# Mutational analysis of an antibody Fv designed against a LysR-type helix-turn-helix protein

The target was an HTH lysR-type domain-containing protein from Veillonella seminalis, possibly a single domain of it: MLNQLRYFLAVVKYHNFTEAAEVCHISQSAISQQIKALEQDLGVQLLSRQGRSFEMTAAGEMFYQRGL

The starting Fv comprised heavy-chain (HC) and light-chain (LC) variable domains: VH: QVQLVQSGGGVVQPGRSLKLSCLASGYTFTDHWINWVKQRPGRGLEWIGRIDPADGTTHYNQDFKDRFTISRDKSKNTLYLQMNSLRPEDTAVYYCARIEIIALQDWGQGTLVTVSS VL: DIQMTQSPSTLSASVGDRVTITCKASENILFLLSWYQQKPGKAPKLLIYGADLLHTGVPSRFSGSGSGTDFTLTISSLQPDDFATYYCGQSKSRPGTFGQGTKVEVK

Folding the sequences together gives this model.
């Protein structure tokens, strides 16, 4: 869970899956899968995707503020 | 406003099956997981499982996994709890509840199931 | 499974009292704890989420605190509407689990 939270925080920080993946030294598909797995473990969405962009959900904002 | 309207309960004999319904309205159905919670008379709350309505992914408490199935119908904005091989200890009020952040924010009114011979 | 233990199981109090209910988790649940109020014949109602965040419409006399394994719900000045049963619940690990409940009743 903590590593997946780190990946989530990176995606939010860079507002870009590709940049976050590069910084975290994993593929874009891997970071996307890890964030999906985190959402499944929590039972909530952290990101809401619209076309090519995304936004944080209310749950995502709470986790981001907590730095977890 | 968010509403979860429950139906489908009743009195049944041991060994029978029952399917509970939870009709959701007032929000985008696919944006939030729905949880099922059991409460036996005079007892606390017990988590049964949950479903992501977007893709149908389910998670179960192991105590219920072999007899209970959670499903949804996106065209009807409805969640279901299928309960098989019912036992007297399944006598309880069953709630559907919507998670919003990390908590069960919106609850249905509850459905009473009585398993009695 | 993460066991949630509430104390006390029953609490007698008068209107105006400061009421404190504790919830202990058998392992670290971070801040992933919520508090619920339930009255007879009704569904539970969310009071506090994220250990200390007040849910919309809940009176400010309710507050939550704690993290890790030890959590507290406080009612600063008990009102007639607050006689009910209170549950804590964790959402850190599956299966989600609840405390056994604390009944707050009139003294």
């Amino acid at each position: 869970m903590l590593n997946q939270l780190r990946y989530f925080l990176a995606v939010v920080k860079y507002h870009n899956f590709t940049e976050a993946a590069e910084v975290c030294h994993i593929s874009q598909s891997a970071i996307s899968q890890q964030i999906k797995a985190l959402e499944q473990d929590l039972g909530v969405q952290l990101l809401s995707r619209q076309g090519r962009s995304f936004e944080m959900t209310a749950a995502g904002e709470m986790f981001y503020q907590r730095g977890l | 406003q968010v509403q979860l309207v429950q139906s489908g309960g009743g009195v049944v004999q041991p060994g029978r099956s029952l399917k509970l319904s939870c009709l959701a309205s007032g929000y985008t159905f696919t944006d939030h997981w729905i949880n099922w919670v059991k409460q036996r008379p005079g007892r606390g709350l017990e988590w049964i499982g949950r479903i992501d309505p977007a893709d149908g992914t389910t998670h179960y408490n192991q105590d219920f996994k072999d007899r209970f199935t959670i499903s949804r119908d996106k065209s009807k904005n409805t969640l279901y709890l299928q309960m098989n091989s019912l036992r007297p200890e399944d006598t309880a009020v069953y709630y559907c509840a919507r998670i919003e952040i990390i908590a069960l924010q919106d609850w249905g009114q509850g459905t009473l199931v009585t398993v009695s011979s | 499974d993460i066991q949630m233990t509430q104390s006390p199981s029953t609490l007698s109090a008068s209107v105006g009292d400061r009421v404190t209910i504790t919830c202990k988790a058998s392992e670290n649940i971070l801040f992933l704890l919520s508090w619920y109020q339930q009255k007879p014949g009704k569904a539970p109602k969310l009071l506090i989420y994220g250990a200390d965040l007040l849910h919309t419409g809940v009176p400010s006399r309710f507050s939550g605190s704690g993290s890790g394994t030890d959590f507290t719900l406080t009612i600063s000045s008990l009102q007639p509407d607050d006689f009910a049963t209170y549950y804590c619940g964790q959402s850190k690990s599956r299966p989600g689990t609840f405390g056994q409940g604390t009944k707050v009743e009139v003294k």

Numbering is sequential along each chain; residues without HC or LC belong to the target. The site spanned helical Gln40 to Leu42, the loop from Gly43 to Gln45, and a helical face bearing Ala58, Ala59, Met62, Phe63 and Arg66. All structures and mutational effects were computed rather than measured. The starting design served as the first lead.

## Variant 1

HC p.Asp55Asn and p.Glu100Asp, with LC p.Gly50Leu and p.Leu53Ile, ranked far worse. No reliable complex emerged. In CDR-L2, LC Gly50 had hydrogen-bonded to Arg66 through its backbone and LC Leu53 had touched Met62. Leucine may have crowded the glycine's position, although no mutation was isolated.

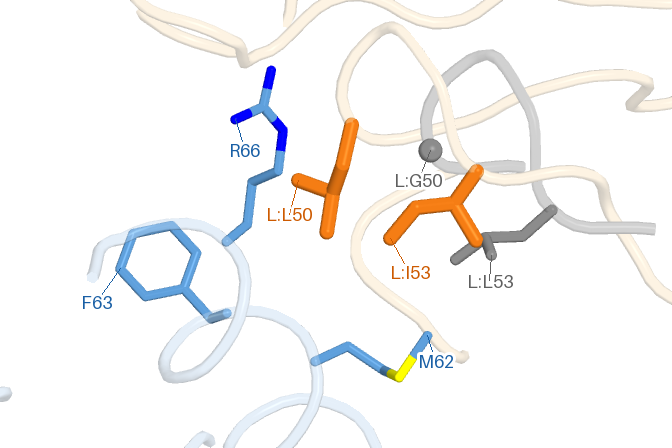
LC p.Gly50Leu and p.Leu53Ile near target Met62, Phe63 and Arg66, with old side chains gray, new ones orange and target residues blue. In every panel, a dashed line is a polar contact in that particular model; only those that persist from model to model count as bonds in the text.

## Variant 2

Combining HC p.Arg50Lys and p.Asp55Leu with LC p.Gly50Asp and p.Arg94Glu was predicted to be severely damaging. The binding mode became uncertain. HC Arg50 (CDR-H2) had hydrogen-bonded to the backbone of Gln40, Asp41 and Leu42, an arrangement lysine might not reproduce. LC Arg94 (CDR-L3) had paired with Asp41, which glutamate could repel.

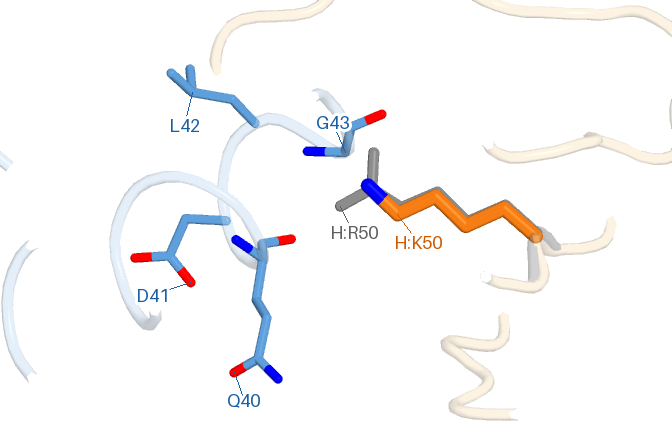
HC p.Arg50Lys, superposed on the earlier pose, beside target Gln40 to Gly43.

## Variant 3

HC p.Ile102Met with LC p.Phe31Val, p.Leu32Gln and p.Asp52Tyr ranked much worse. The complex could not be modelled confidently. The first three positions had supplied hydrophobic contacts around Phe63, and LC Asp52 a salt bridge to Arg66, so both interactions probably suffered.

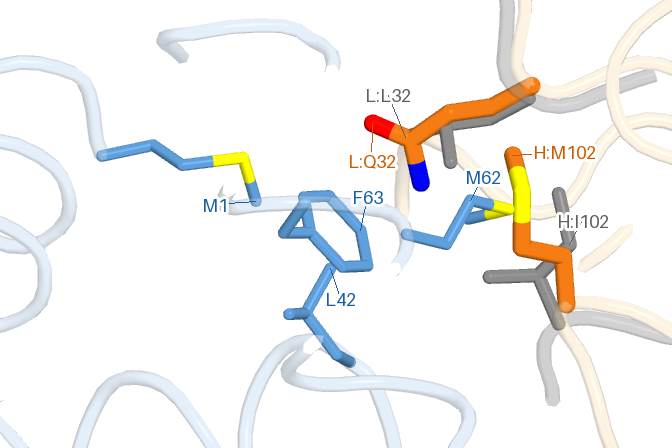
HC p.Ile102Met and LC p.Leu32Gln, superposed on the earlier pose, near target Leu42, Met62 and Phe63.

## Variant 4

HC p.Asp31Arg with LC p.Phe31Trp, p.Leu32Met and p.Leu53Arg ranked better, and all four entered the current lead. In CDR-L1, LC Trp31 still covered Met62, Phe63 and Arg66 but left Leu68, while flexible LC Met32 reached Leu42 as well as Phe63. LC Arg53 retained Met62 and added a hydrogen bond to Gln65, despite lying near the like-charged Arg66. HC position 31 (CDR-H1) still only grazed Gln45.

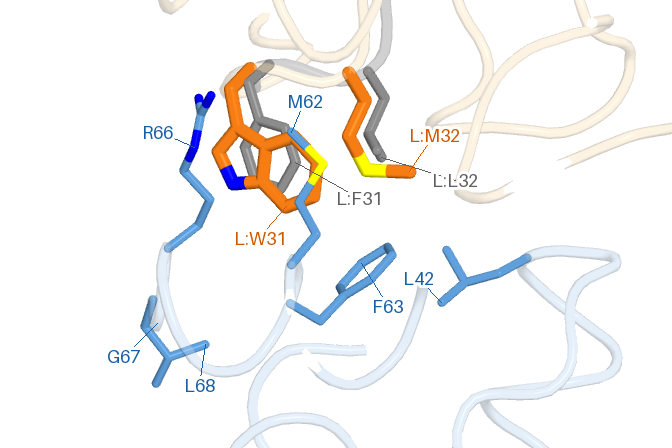
LC p.Phe31Trp and p.Leu32Met near target Leu42, Met62, Phe63 and Arg66.

## Variant 5

The reversion LC p.Trp31Phe ranked worse. Phenylalanine kept the same partners and regained Leu68, and HC Ile102 recovered a contact with Met62. The additional contacts did not explain the decline; the broader indole may simply have fitted this surface better.

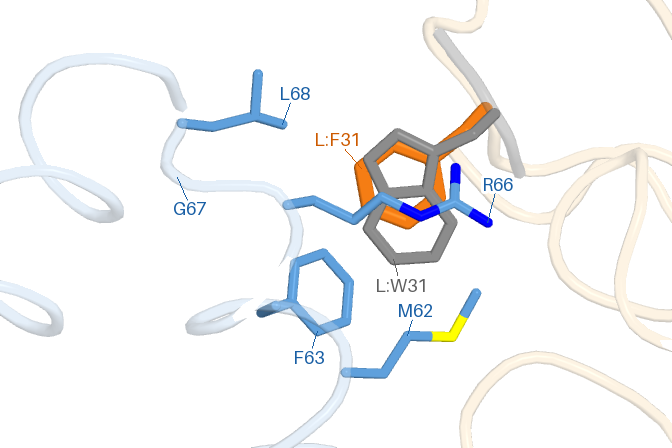
LC p.Trp31Phe against target Met62, Phe63, Arg66 and Leu68.

## Variant 6

HC p.Arg31Asp and p.Ile99Arg, together with LC p.Trp31Phe and p.Arg53Lys, were predicted to be damaging. HC Arg99 (CDR-H3) gained a hydrogen bond to the Leu42 backbone. However, LC Lys53 lost Met62 and Gln65 while staying near Arg66, plausibly retaining the repulsion without the compensating contacts.

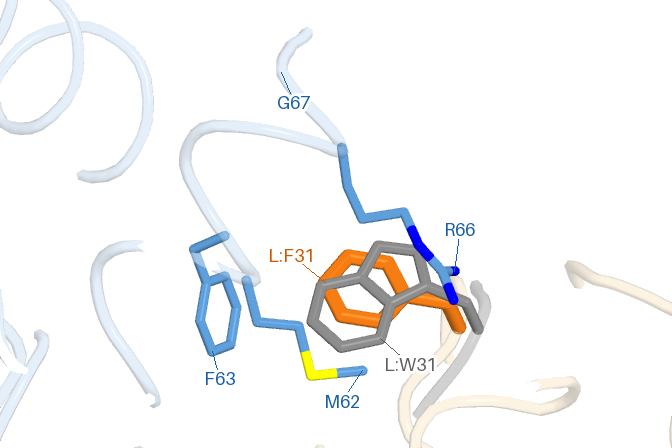
LC p.Trp31Phe beside target Met62, Phe63 and Arg66.

## Variant 7

A variant carrying HC p.Trp33Ile and p.Glu100Asn with LC p.Trp31Phe and p.Arg53Ile ranked far worse. Its placement was unreliable. HC Trp33 (CDR-H1) had lain against Gln40 and Gly43, and its removal may have compounded the loss of LC Trp31 and the Gln65 hydrogen bond.

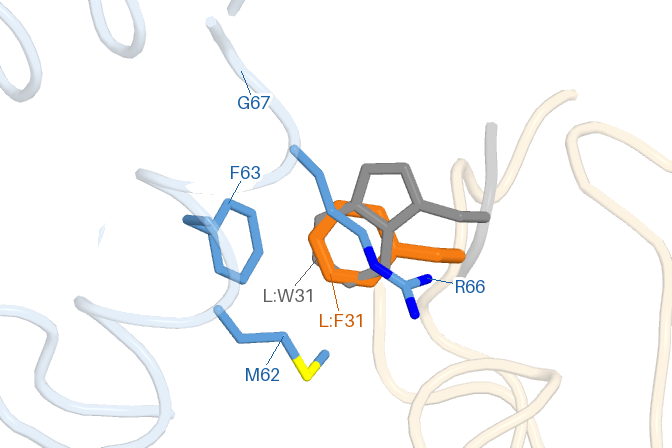
LC p.Trp31Phe with target Met62, Phe63 and Arg66.

## Variant 8

LC p.Arg94His was predicted to be tolerated, ranking level with the current lead, and was not adopted. The Asp41 salt bridge disappeared, and histidine found no stable partner. That bridge was apparently dispensable, or was offset by a new one between HC Asp55 and Lys36.

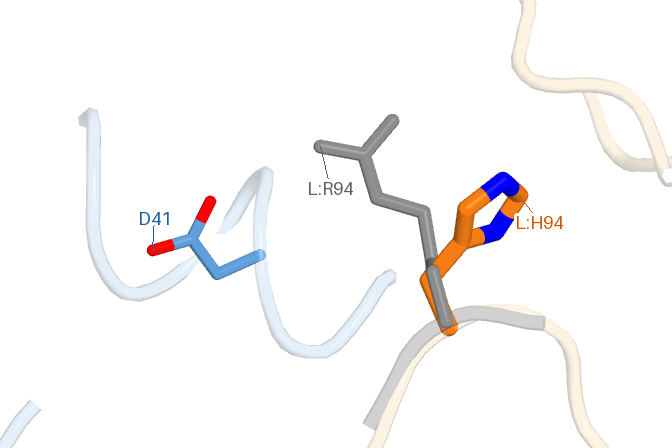
LC p.Arg94His near target Asp41.

## Variant 9

HC p.Ile99Phe was predicted to be advantageous and joined the current lead. Isoleucine had only brushed Leu42 and Gly43, whereas phenylalanine packed against Gly43 and Val44. Glycine leaves the backbone exposed, which probably suited a flat ring. HC Ile102 also reached Val44, although HC Ile101 lost Ala59 and LC Arg94 lost its salt bridge.

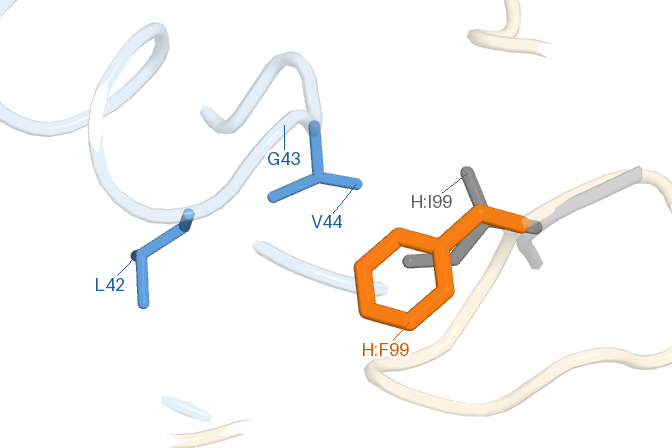
HC p.Ile99Phe against target Leu42, Gly43 and Val44.

## Variant 10

HC p.Arg31Lys, p.Arg50Glu and p.Thr57Pro with LC p.Arg53Ile ranked worse. HC Glu50 lost arginine's backbone hydrogen bonds, and LC Ile53 lost Gln65. New hydrogen bonds may have limited the damage: LC Arg94 to the Gln40 and Asp41 backbone, HC Asp52 to Gln40, and HC Lys31 to Ser48.

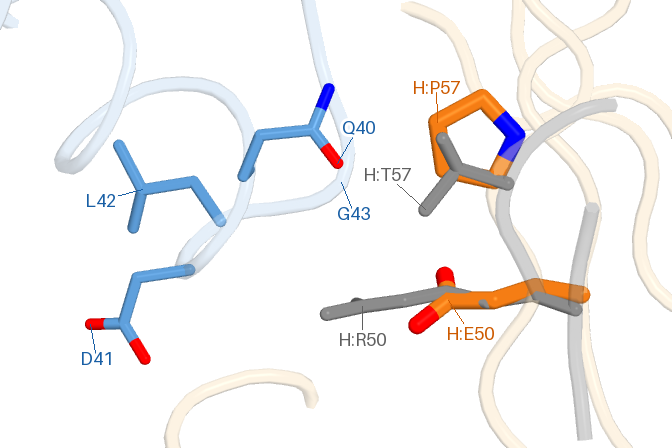
HC p.Arg50Glu and p.Thr57Pro near target Gln40 to Gly43.

## Variant 11

HC p.Thr30Ser, p.Arg31Thr and p.Ile101Val with LC p.Asp52Ser were predicted to be highly damaging. No dependable pose remained. Although the cause was unresolved, serine could not preserve the Arg66 salt bridge, and valine shortened a CDR-H3 side chain that had contacted Ala58 and Met62.

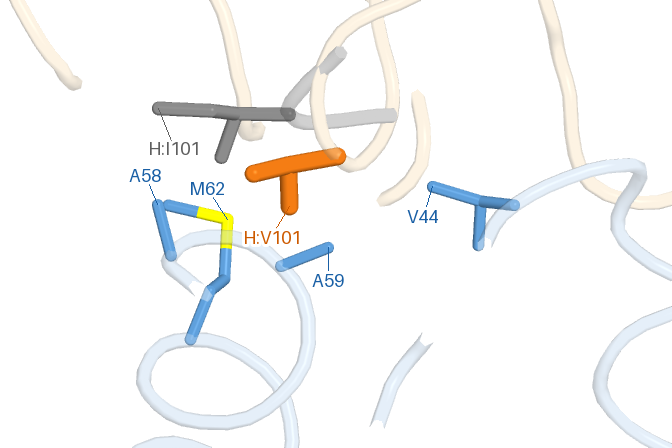
HC p.Ile101Val, superposed on the earlier pose, near target Ala58, Ala59 and Met62.

## Variant 12

The set HC p.Arg31Tyr, p.Arg50Glu, p.Glu100Gly and p.Ile101Val ranked far worse. Unlike variant 10, which also carried HC Glu50, it gave no credible complex. HC Glu100 had scarcely contacted the target, but glycine there might have loosened CDR-H3 while valine reduced its packing.

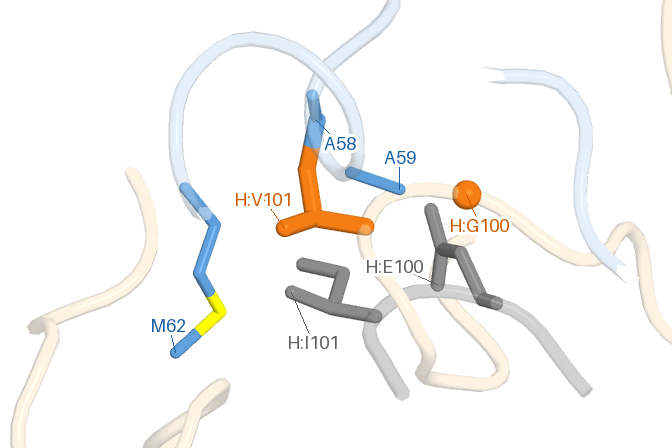
HC p.Ile101Val and p.Glu100Gly near target Ala58, Ala59 and Met62.

## Variant 13

HC p.Ile102Leu ranked worse. Leucine preserved the contacts with Val44 and Phe63, but neighbouring HC Ile101 lost Ala58 and Met62. Isoleucine's β-branching may therefore have helped to position the CDR-H3 loop.

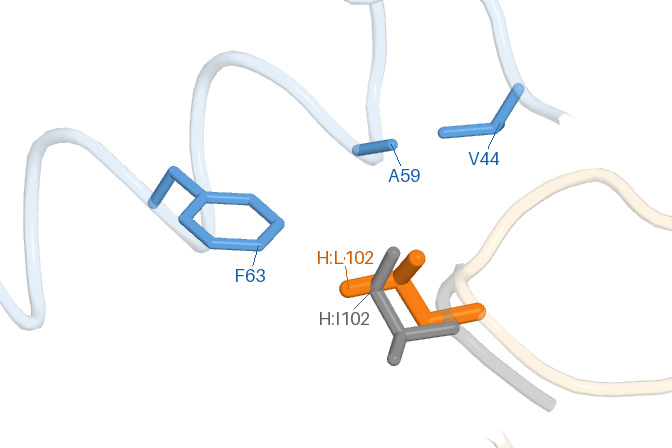
HC p.Ile102Leu near target Val44, Ala59 and Phe63.

## Variant 14

With LC p.Trp31Tyr, the design ranked far worse. Tyrosine still touched Met62, Phe63 and Arg66; LC Arg53 lost Met62, while HC Ile102 gained it and LC Lys92 reached Met1. These shifts hardly explained so large a decline. A smaller ring bearing a polar hydroxyl may have suited this greasy surface poorly.

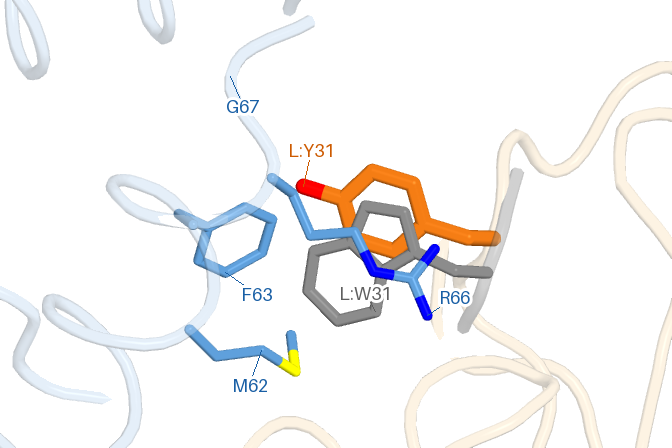
LC p.Trp31Tyr against target Met62, Phe63 and Arg66.

## Variant 15

HC p.Arg50Leu was predicted to be severely damaging. This mutation alone left the complex without a trustworthy pose. Leucine's side chain cannot hydrogen-bond to the backbone at the end of the Gln40 to Leu42 helix, suggesting that arginine had anchored the Fv there.

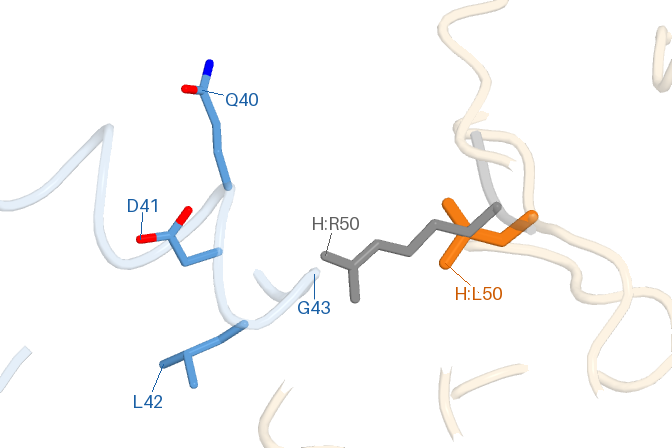
HC p.Arg50Leu beside target Gln40 to Gly43.

## Variant 16

HC p.Glu100Ala with LC p.Trp31Phe, p.Met32Phe and p.Arg53Leu ranked much worse. The phenylalanines added Leu68 and Met1, and the Asp41 salt bridge returned. However, the Gln65 hydrogen bond vanished, framework LC Tyr49 left Met62, and HC Ile102 exchanged Val44 for Met62. The adjacent rings may have disturbed the surrounding fit.

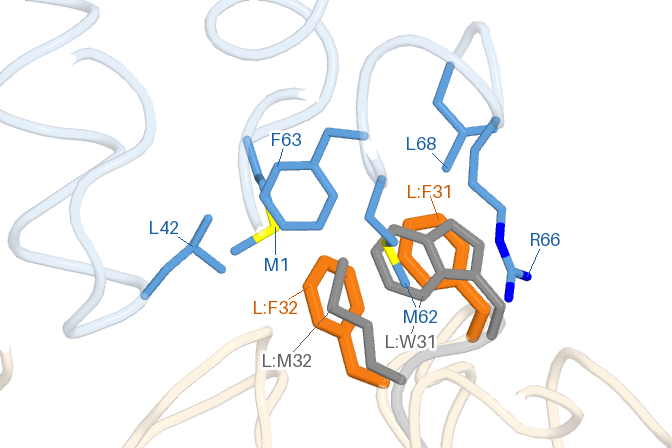
LC p.Trp31Phe and p.Met32Phe near target Met1, Leu42, Met62, Phe63, Arg66 and Leu68.

## Variant 17

Introducing HC p.Phe99Tyr and p.Ile101Asp with LC p.Gly50Lys and p.Asp52Asn was predicted to be highly damaging. The Fv could not be placed reliably. Plausible causes included a carboxylate facing nonpolar Ala58 and Met62, and a positive charge introduced near Arg66 just as its acidic partner was removed.

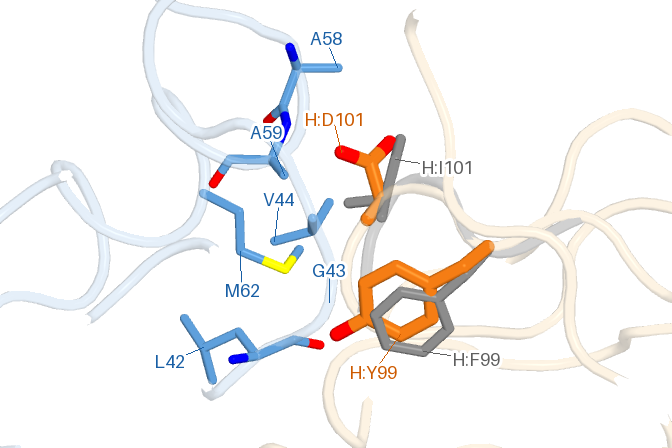
HC p.Phe99Tyr and p.Ile101Asp, superposed on the earlier pose, near target Gly43, Val44, Ala58 and Met62.

## Variant 18

LC p.Asp52Trp ranked far worse. Tryptophan rested against Arg66 in place of the CDR-L2 salt bridge. Distant contacts with Gly43, Val44 and Gln45 were also lost, although LC Arg94 regained Asp41. Packing apparently could not replace charge pairing here.

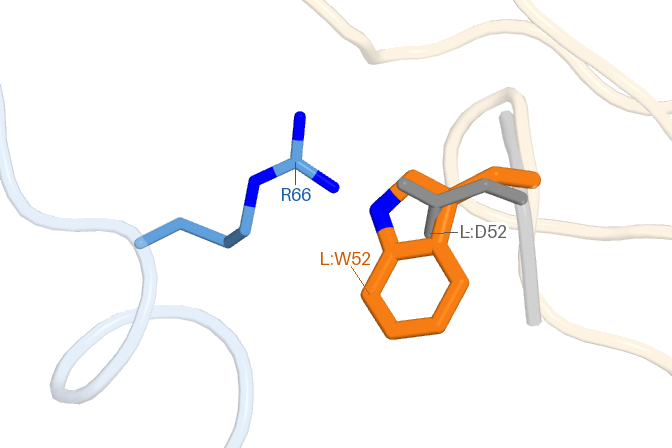
LC p.Asp52Trp beside target Arg66.

## Final design and interface requirements

Variant 9 was the best overall, carrying HC p.Asp31Arg and p.Ile99Phe with LC p.Phe31Trp, p.Leu32Met and p.Leu53Arg. It ranked far better than the starting design, with a moderately confident predicted interface.

Its sequence was: VH: QVQLVQSGGGVVQPGRSLKLSCLASGYTFTRHWINWVKQRPGRGLEWIGRIDPADGTTHYNQDFKDRFTISRDKSKNTLYLQMNSLRPEDTAVYYCARFEIIALQDWGQGTLVTVSS VL: DIQMTQSPSTLSASVGDRVTITCKASENILWMLSWYQQKPGKAPKLLIYGADRLHTGVPSRFSGSGSGTDFTLTISSLQPDDFATYYCGQSKSRPGTFGQGTKVEVK

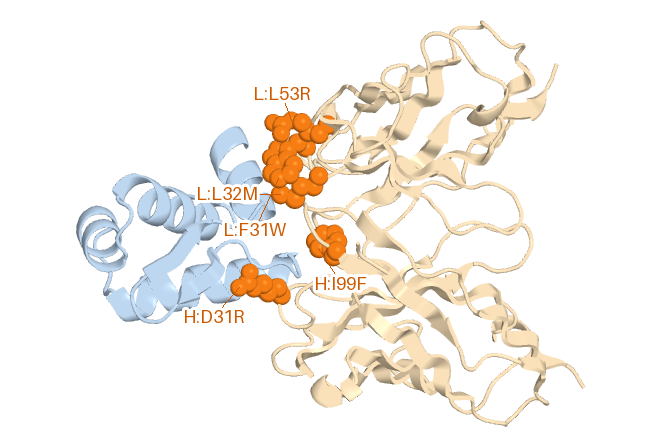
The final complex, with the target pale blue, the binder pale orange and side chains differing from the start as orange spheres.

The predictions favored a hydrophobic core held by polar anchors. Single mutations supported tryptophan at LC 31 over Met62 and Phe63, phenylalanine at HC 99 over Gly43 and Val44, and isoleucine at HC 102. They also supported arginine at HC 50 for the Gln40 to Leu42 backbone and aspartate at LC 52 for Arg66, whereas the LC Arg94 salt bridge appeared expendable.

HC Trp33, HC Ile101, LC Met32, LC Gly50 and LC Arg53 also lined the interface, but were only tested in combinations. The predictions argued against smaller aromatics at LC 31, leucine at HC 102, and exchanging either polar anchor for a hydrophobic side chain.